An exposed β-strand poses an awkward chemical problem for a binder. Its backbone offers hydrogen bonds, but water already satisfies them, and almost any other strand could do the same. On the bacterial acyl-CoA thioester hydrolase YbgC, such a strand lies beside a helix and several loops, and a binder has to fit a mixture of bare backbone, greasy side chains, tyrosine rings and charges.

The target sequence: MKVEPAEQSESIRPFSIRVRVYYEDTDAAGVVYYANYLKFMERARTDHLRSMGIHHGDQKSGENLAFVVVNADISYHKPARLDDELWVSSALPELGRSALVFEQQVRRDGAEGELLCSGRIRAACVYADSLKPRSLPAIMRVSKESN

The starting design, a 77-residue minibinder: QRVLDYEELVDAQHEALRSGSYDEALAKLRRLREKASNVEVEGRGNQIEVIFDFERPRAGGAPLTRKVNRFTFDDDQ

The predicted pose of the binder on its target:
Amino acid sequence: MKVEPAEQSESIRPFSIRVRVYYEDTDAAGVVYYANYLKFMERARTDHLRSMGIHHGDQKSGENLAFVVVNADISYHKPARLDDELWVSSALPELGRSALVFEQQVRRDGAEGELLCSGRIRAACVYADSLKPRSLPAIMRVSKESN
Amino acid sequence: QRVLDYEELVDAQHEALRSGSYDEALAKLRRLREKASNVEVEGRGNQIEVIFDFERPRAGGAPLTRKVNRFTFDDDQ
């Protein structure tokens, strides 16, 4: 009999990107503006969806879909500073019929680094041209577990 | 009282939080609420919540985006 259960290994490594903090991201004291965390997180979400084959499209892309943020709950723990390298994660713990929830972290220097910012972002899938609700792309429903 | 745009809100939040003091930040953010119709500010434990609504000026039922920024003033020192 094993000493500890190994069944906790179901986790999927979260999607992530790396972001270098430049002067344009900071105030005069070299501290990142809080709004720029949102830009970093949005970039990570966009790249995450792209990695799944989902592209924000106009009417000519054949998908006619976009994701709009309905609610964002962001916690700011510690400042990022000029020249930091940030690990920005994106996980999809909840998939609904026409909405999804991202959980994201911003950490210094990597996945095990100091937590600077975290967020839970609810987004709705809409038709890009009308902004009316639509179902999530079928590829998401087949390739992901239910919440 | 008016609707603040995004940059004004960002600048105001950044400046209010610069001191690192919960009481000072909350006071400054509450003064922001006095000037703005699209911002709510609540102190909750060791956190300050800034809630704001962004609405595009469009005909039709475009969704209202509600955002919550939660600033944690930690910590046990």
């Amino acid at each position: 009999m094993k000493v500890e259960p190994a069944e906790q290994s179901e986790s999927i490594r979260p999607f992530s990107i790396r972001v270098r903090v430049y002067y344009e991201d900071t105030d005069a004291a070299g501290v990142v503006y809080y709004a720029n965390y949102l830009k970093f997180m949005e970039r990570a979400r966009t790249d995450h969806l792209r990695s799944m084959g989902i592209h924000h499209g106009d009417q000519k892309s054949g998908e006619n879909l976009a994701f709009v943020v309905v609610n964002a709950d962001i916690s700011y723990h510690k400042p990022a500073r000029l020249d930091d390298e940030l690990w920005v994660s994106s996980a999809l713990p909840e998939l609904g019929r026409s909405a999804l929830v991202f959980e994201q972290q911003v950490r210094r220097d990597g996945a095990e680094g100091e937590l600077l910012c975290s967020g839970r972002i609810r987004a709705a899938c809409v038709y890009a041209d009308s902004l009316k609700p639509r179902s999530l792309p079928a590829i998401m429903r087949v390739s992901k577990e239910s919440n | 009282q008016r609707v603040l745009d995004y940059e004004e809100l960002v600048d105001a939040q950044h400046e209010a939080l610069r001191s690192g003091s919960y009481d000072e930040a909350l006071a400054k953010l509450r003064r922001l609420r006095e000037k703005a119709s699209n911002v709510e500010v609540e102190g909750r434990g060791n956190q300050i919540e800034v809630i704001f609504d962004f609405e595009r000026p469009r005909a039709g039922g475009a969704p209202l985006t509600r955002k919550v920024n939660r600033f944690t003033f930690d910590d046990d020192q």

All structures and outcomes here were computed, so any change in binding is a prediction and was never measured.

At the start, the binder's third strand paired with the target strand running from V69 to Y76. The binder's first helix lay against target Y33, Y34 and A35, and its H14 and R18 engaged target D27. A script chose the mutations, making each round's changes on the best design so far, the parent sequence.

Round 1 tried R70Q in the binder's third strand, where the arginine formed a salt bridge with target D73 and backbone hydrogen bonds with target I74 and Y76. Predicted affinity stayed about the same, so the parent sequence stood. Glutamine gave up the salt bridge but kept the backbone bonds, suggesting that the charge pair contributed little.

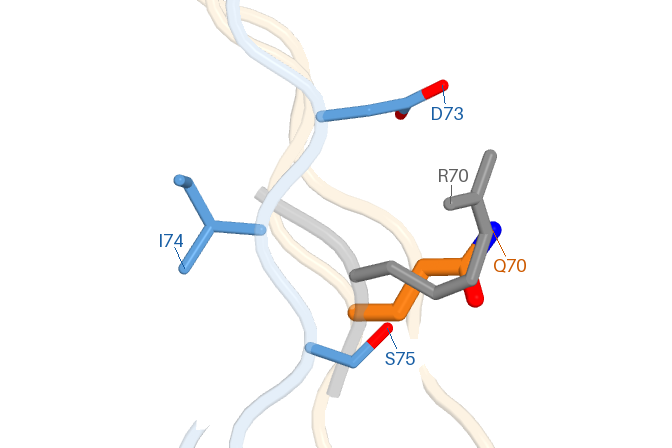
R70Q beside target D73, I74 and S75, with the old side chain gray, the new one orange and target residues blue. Dashes in these pictures mark polar contacts in a single prediction; the text counts only contacts that most of the models share.

Round 2 replaced the same arginine, the partner of target D73, with lysine: R70K. This scored level with the parent sequence and was set aside. Despite its positive charge, lysine made no salt bridge, and the backbone bonds again survived. The position appeared to work mainly through its main chain.

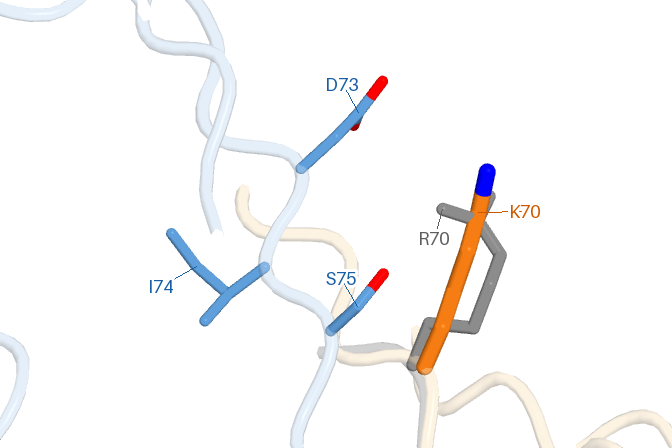
R70K with target D73, I74 and S75.

Next door, binder N69 rested against target Y76, and round 3 made N69K. The modelled interaction was essentially unchanged, and asparagine stayed. Lysine leaned on the same tyrosine, apparently an equivalent way of covering the ring.

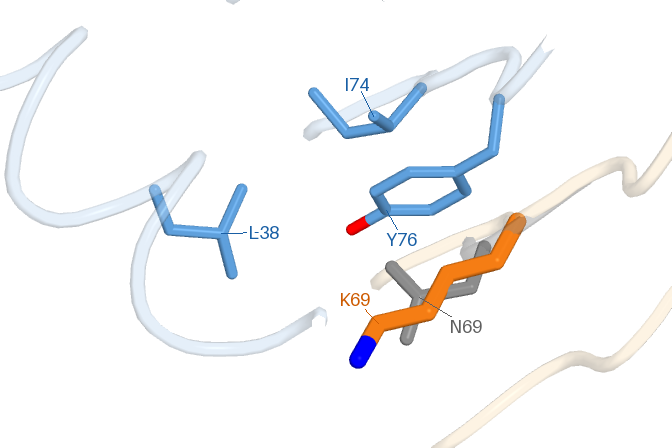
N69K near target L38, I74 and Y76.

Round 4 made A36S in a binder loop that had no lasting contact with the target. The mutation was computed to be neutral and was not kept. Serine made no steady contact either, leaving its hydroxyl with no partner across the interface.

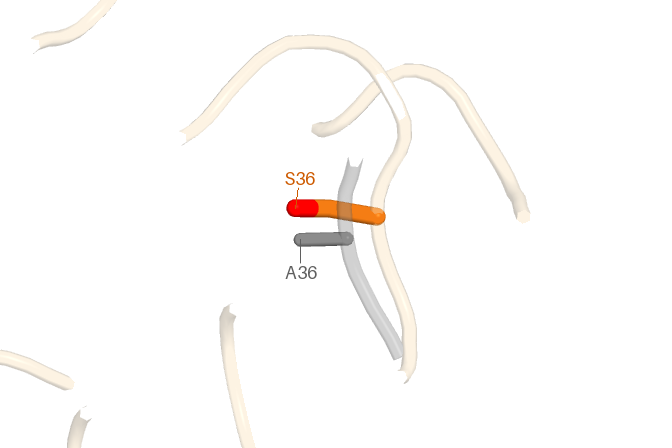
A36S, with no target residue close enough to be drawn.

In round 5, R66H changed a binder strand residue whose backbone hydrogen-bonded to target V70. Predicted affinity hardly moved, and arginine remained. Histidine only grazed target N71 and the backbone bond was gone, a loss that the rest of the strand pairing may have absorbed.

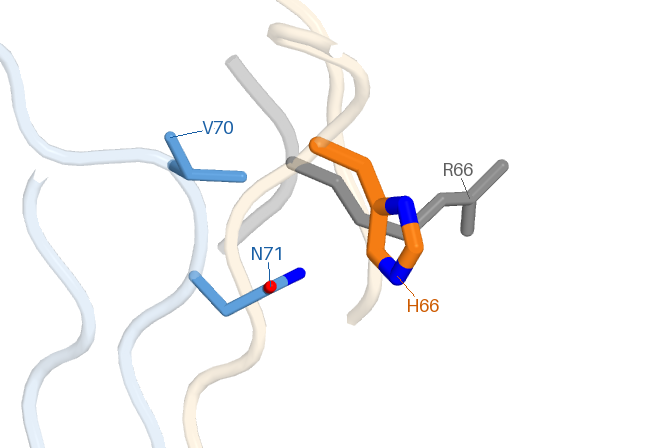
R66H beside target V70 and N71.

Round 6 introduced P63I toward the start of the binder's third strand, where proline had no steady hold on the target. Predicted affinity increased, and this became the parent sequence. Isoleucine settled against target V68 and L131. A branched hydrocarbon suits those greasy side chains, and isoleucine also takes a strand conformation more readily than proline, so both effects may have helped.

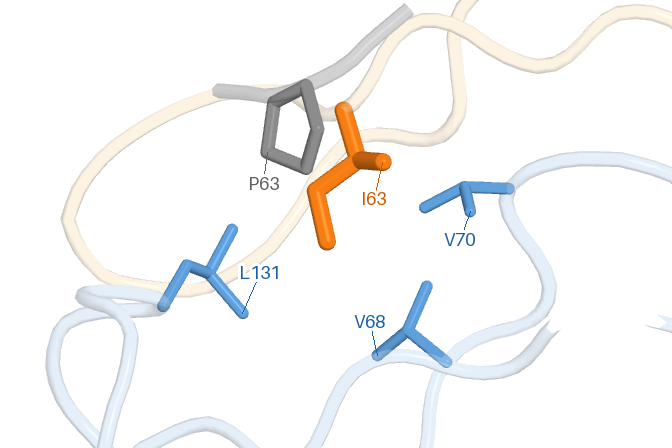
P63I with target V68, V70 and L131.

Binder K67 only brushed target L38 and A72, and round 7 made K67L. The modelled interaction got stronger, and leucine was carried forward. It fitted against both residues, although binder T65 lost a contact with target V70. This nonpolar spot between the target's helix and strand probably preferred leucine because it could be buried without stripping water from a charge.

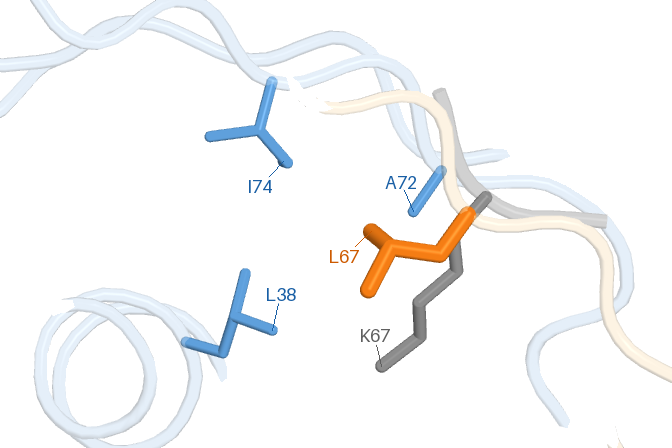
K67L among target L38, A72 and I74.

Round 8 combined I63E with R66L. Binder I63 had been lying against target V68 and L131, while the backbone of binder R66 now bonded to target V70 and A72. The pair scored below the parent sequence and was dropped. Leucine preserved those backbone bonds, but glutamate merely skimmed target V68, V69 and V70. Binder R58 also lost target L131, and binder L67 lost target L38. A carboxylate beside a greasy patch is a plausible culprit, though neither mutation was tested alone.

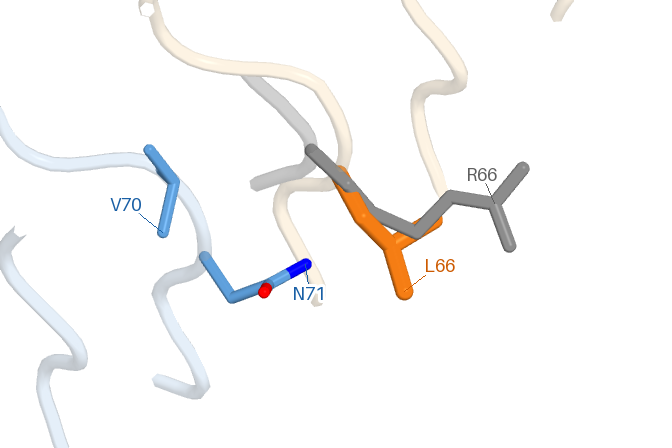
R66L beside target V70 and N71.

Round 9 paired L17W in the binder's first helix with R58Y in its second strand. The leucine had touched target Y34, and the arginine target V68 and L131. Predicted binding was no different to speak of, and neither was retained. Tryptophan spread across target Y34, Y37, Y76, K78 and P79, and binder V10 and Q13 also reached target Y34, while the new tyrosine held only target L131. The two changes may have offset each other, or the wider footprint may have been worth little.

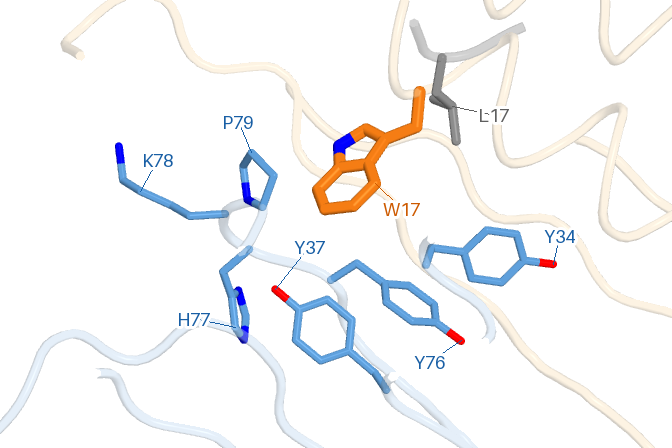
L17W with target Y34, Y37, Y76, K78 and P79.

Round 10 added a hydroxyl with F71Y, at a binder ring that lay against target Y34 and Y76. This was computed to be unfavorable, so phenylalanine stayed. Tyrosine touched the same residues, and binder D74 even gained a salt bridge with target K78. The contacts do not explain the decline, though the hydroxyl may have been costly to bury.

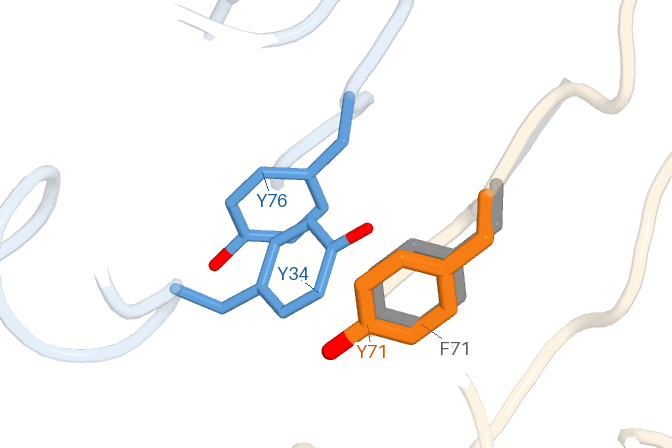
F71Y with target Y34 and Y76.

Binder T65 touched target V69 and hydrogen-bonded to its backbone. Round 11 made T65S, which removes a methyl group. Predicted affinity decreased, and the parent sequence was kept. Serine made a backbone bond to target V70 instead, and binder R58 and I63 both lost target L131. Threonine's branched shape may have helped to seat this end of the strand.

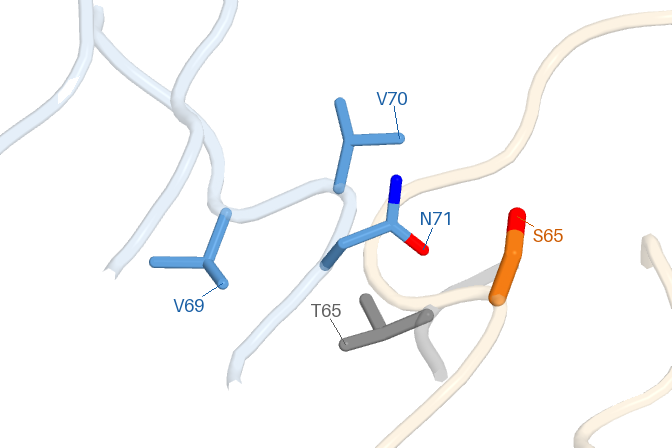
T65S near target V69, V70 and N71.

Round 12 shortened the binder's C-terminal residue, which had no persistent target contact, with Q77N. It scored about the same as the parent sequence and went no further. Asparagine made only glancing contact with target K78, probably too peripheral to matter.

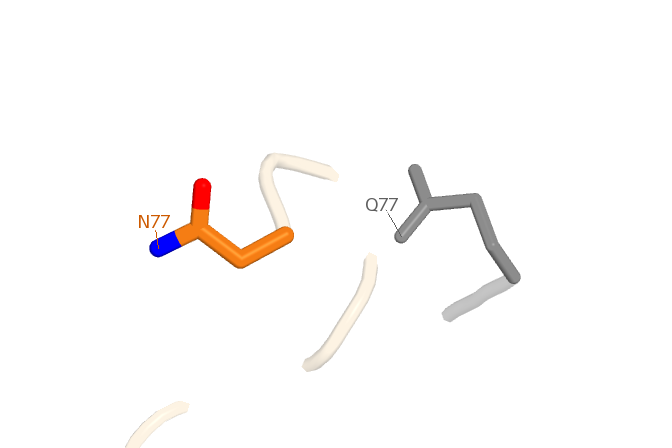
Q77N, with the old binder laid onto the new pose and no target residue close enough to be drawn.

Round 13 brought together R66Y and F71I. Binder R66 was backbone-bonded to target V70 and A72, and binder F71 sat against target Y34 and Y76. The modelled interaction got weaker, and both were discarded. The new tyrosine met target N71 and kept only the bond to target A72, isoleucine scarcely reached the target tyrosines, and binder I63 lost target L131. Losing the flat ring at 71 could account for the decline, but the two mutations cannot be separated.

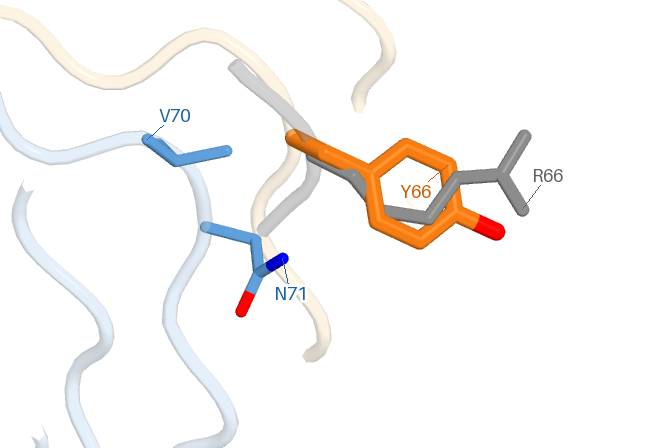
R66Y beside target V70 and N71.

In round 14, L64P replaced a binder strand leucine that only just reached target V70. The variant scored above the parent sequence and took its place. Proline nestled against target V69 and A72, and the surroundings rearranged. Binder Y6 met target L38, binder P57 met target V68, and binder G60 formed a backbone bond with target F67, while binder I63 lost its contacts and binder R58 left target L131. Proline often disrupts strands, but here its rigid ring may have fixed a useful bend.

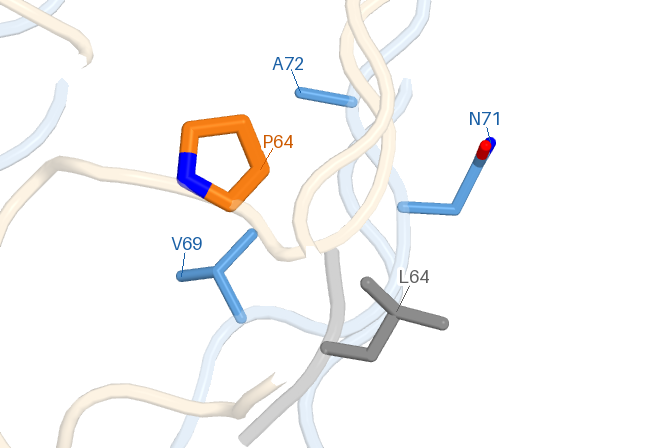
L64P with target V69, N71 and A72, the old binder laid onto the new pose.

Round 15 tried V68Y, at a binder residue that touched target D73 and made backbone bonds with target A72 and I74. Predicted affinity held steady, and valine was retained. Tyrosine reproduced all of these contacts, again suggesting a position that served mostly through its backbone. Additions elsewhere, including a salt bridge from binder D74 to target K78, brought no clear gain.

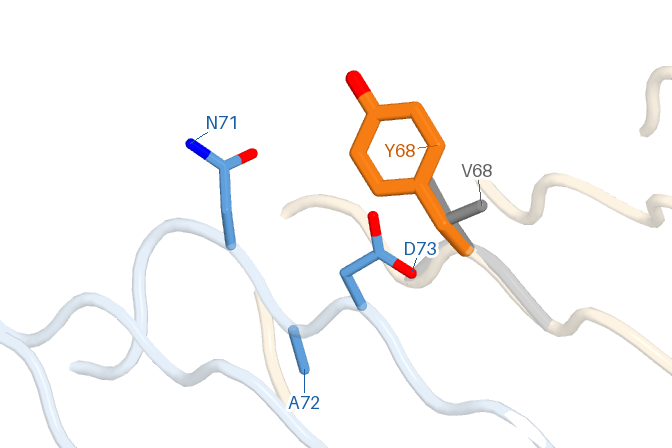
V68Y alongside target N71, A72 and D73.

Round 16 made L67Y, where the binder's leucine lay against target L38 and A72. The mutation was computed to be unfavorable, and leucine stayed. Tyrosine touched target V69 and A72 but lost target L38, and the binder shifted its pose, breaking the bond from its G60 to target F67. Taken with the earlier lysine, this suggested a space suited to a nonpolar side chain of moderate size.

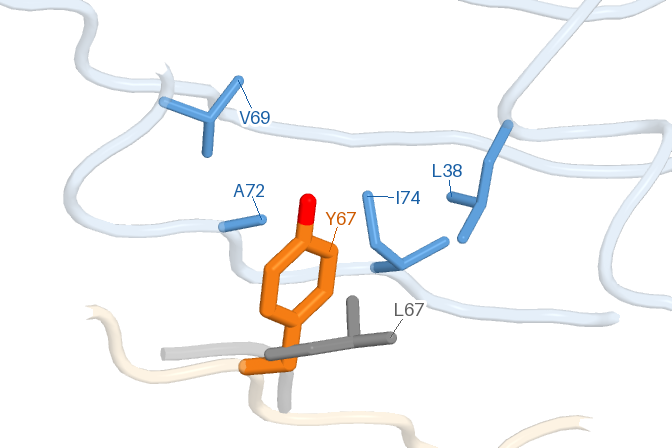
L67Y among target L38, V69, A72 and I74.

Round 17 combined V10M in the binder's first helix with T65V in its third strand. Binder V10 had touched target A35, while binder T65 by now lay against target V70 and made backbone bonds with target V69 and V70. Predicted affinity increased, and both mutations entered the parent sequence. Methionine reached target Y34 as well as A35, and the new valine leaned on target V69 without those backbone bonds. Binder R58 returned to target V68 and L131, and binder I63 to target V68, as binder P57 and G60 lost their holds. More nonpolar contact probably helped, and valine keeps the branching that serine lacked, but neither mutation can be credited alone.

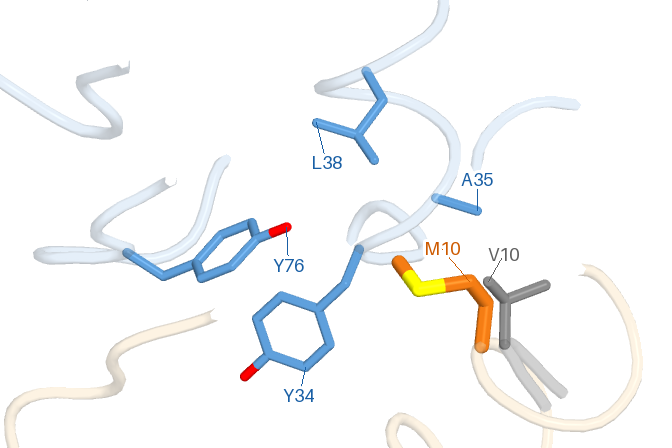
V10M with target Y34, A35, L38 and Y76.

Round 18 made G60A in a binder loop, where glycine lightly touched target D129, S130 and L131. The modelled interaction got neither stronger nor weaker, so glycine remained. Alanine grazed target A66, F67, V68 and L131. Binder P57 and P64 gained contacts while binder R58 and I63 lost theirs with target V68, apparently an even trade.

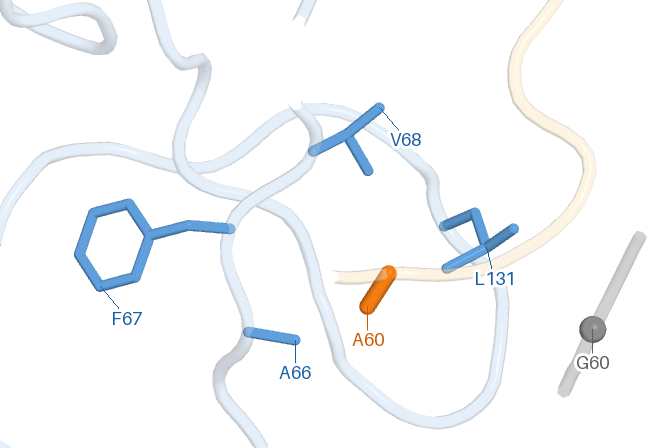
G60A near target A66, F67, V68 and L131, the old binder laid onto the new pose.

The best design overall came from round 17 and carried V10M, P63I, L64P, T65V and K67L. It scored far above the starting design, and its interface was predicted with confidence.

Its sequence: QRVLDYEELMDAQHEALRSGSYDEALAKLRRLREKASNVEVEGRGNQIEVIFDFERPRAGGAIPVRLVNRFTFDDDQ

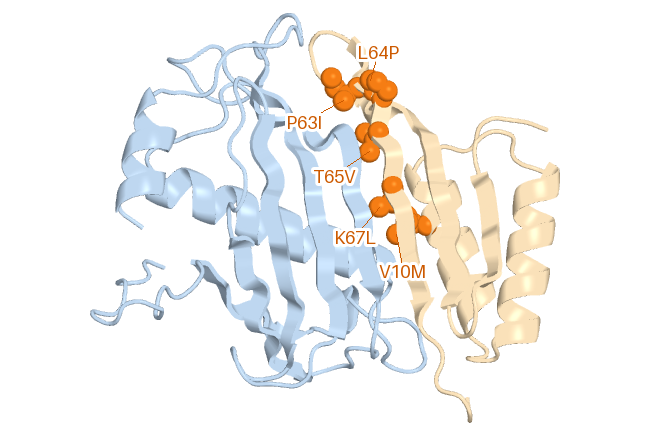
The whole final complex, with the target pale blue, the binder pale orange and side chains that differ from the start as orange spheres.

For this target, the predictions favored a paired strand flanked by well-fitted nonpolar side chains. Binder positions 66, 68, 70 and 72 supplied backbone bonds to target V70, A72, I74 and Y76, and single substitutions at 66, 68 and 70 made little difference. The more sensitive positions favored leucine at binder 67 against target L38 and A72, isoleucine at 63 against target V68 and L131, proline at 64, and phenylalanine at 71 against target Y34 and Y76. Valine at binder 65 and methionine at 10 were favored as a pair. The binder's first helix completed the interface, with Y6 on target L38, L17 on target Y34, and H14 and R18 holding target D27, though none of these was tested alone.

The predictions argued against lysine or tyrosine at binder 67, tyrosine at 71 and serine at 65. Glutamate at 63 and isoleucine at 71 were also suspect, although each appeared only alongside another mutation. Peripheral salt bridges and a broader footprint did not reliably raise predicted affinity, and the gains came with nonpolar side chains that fitted the greasy patches beside the strand.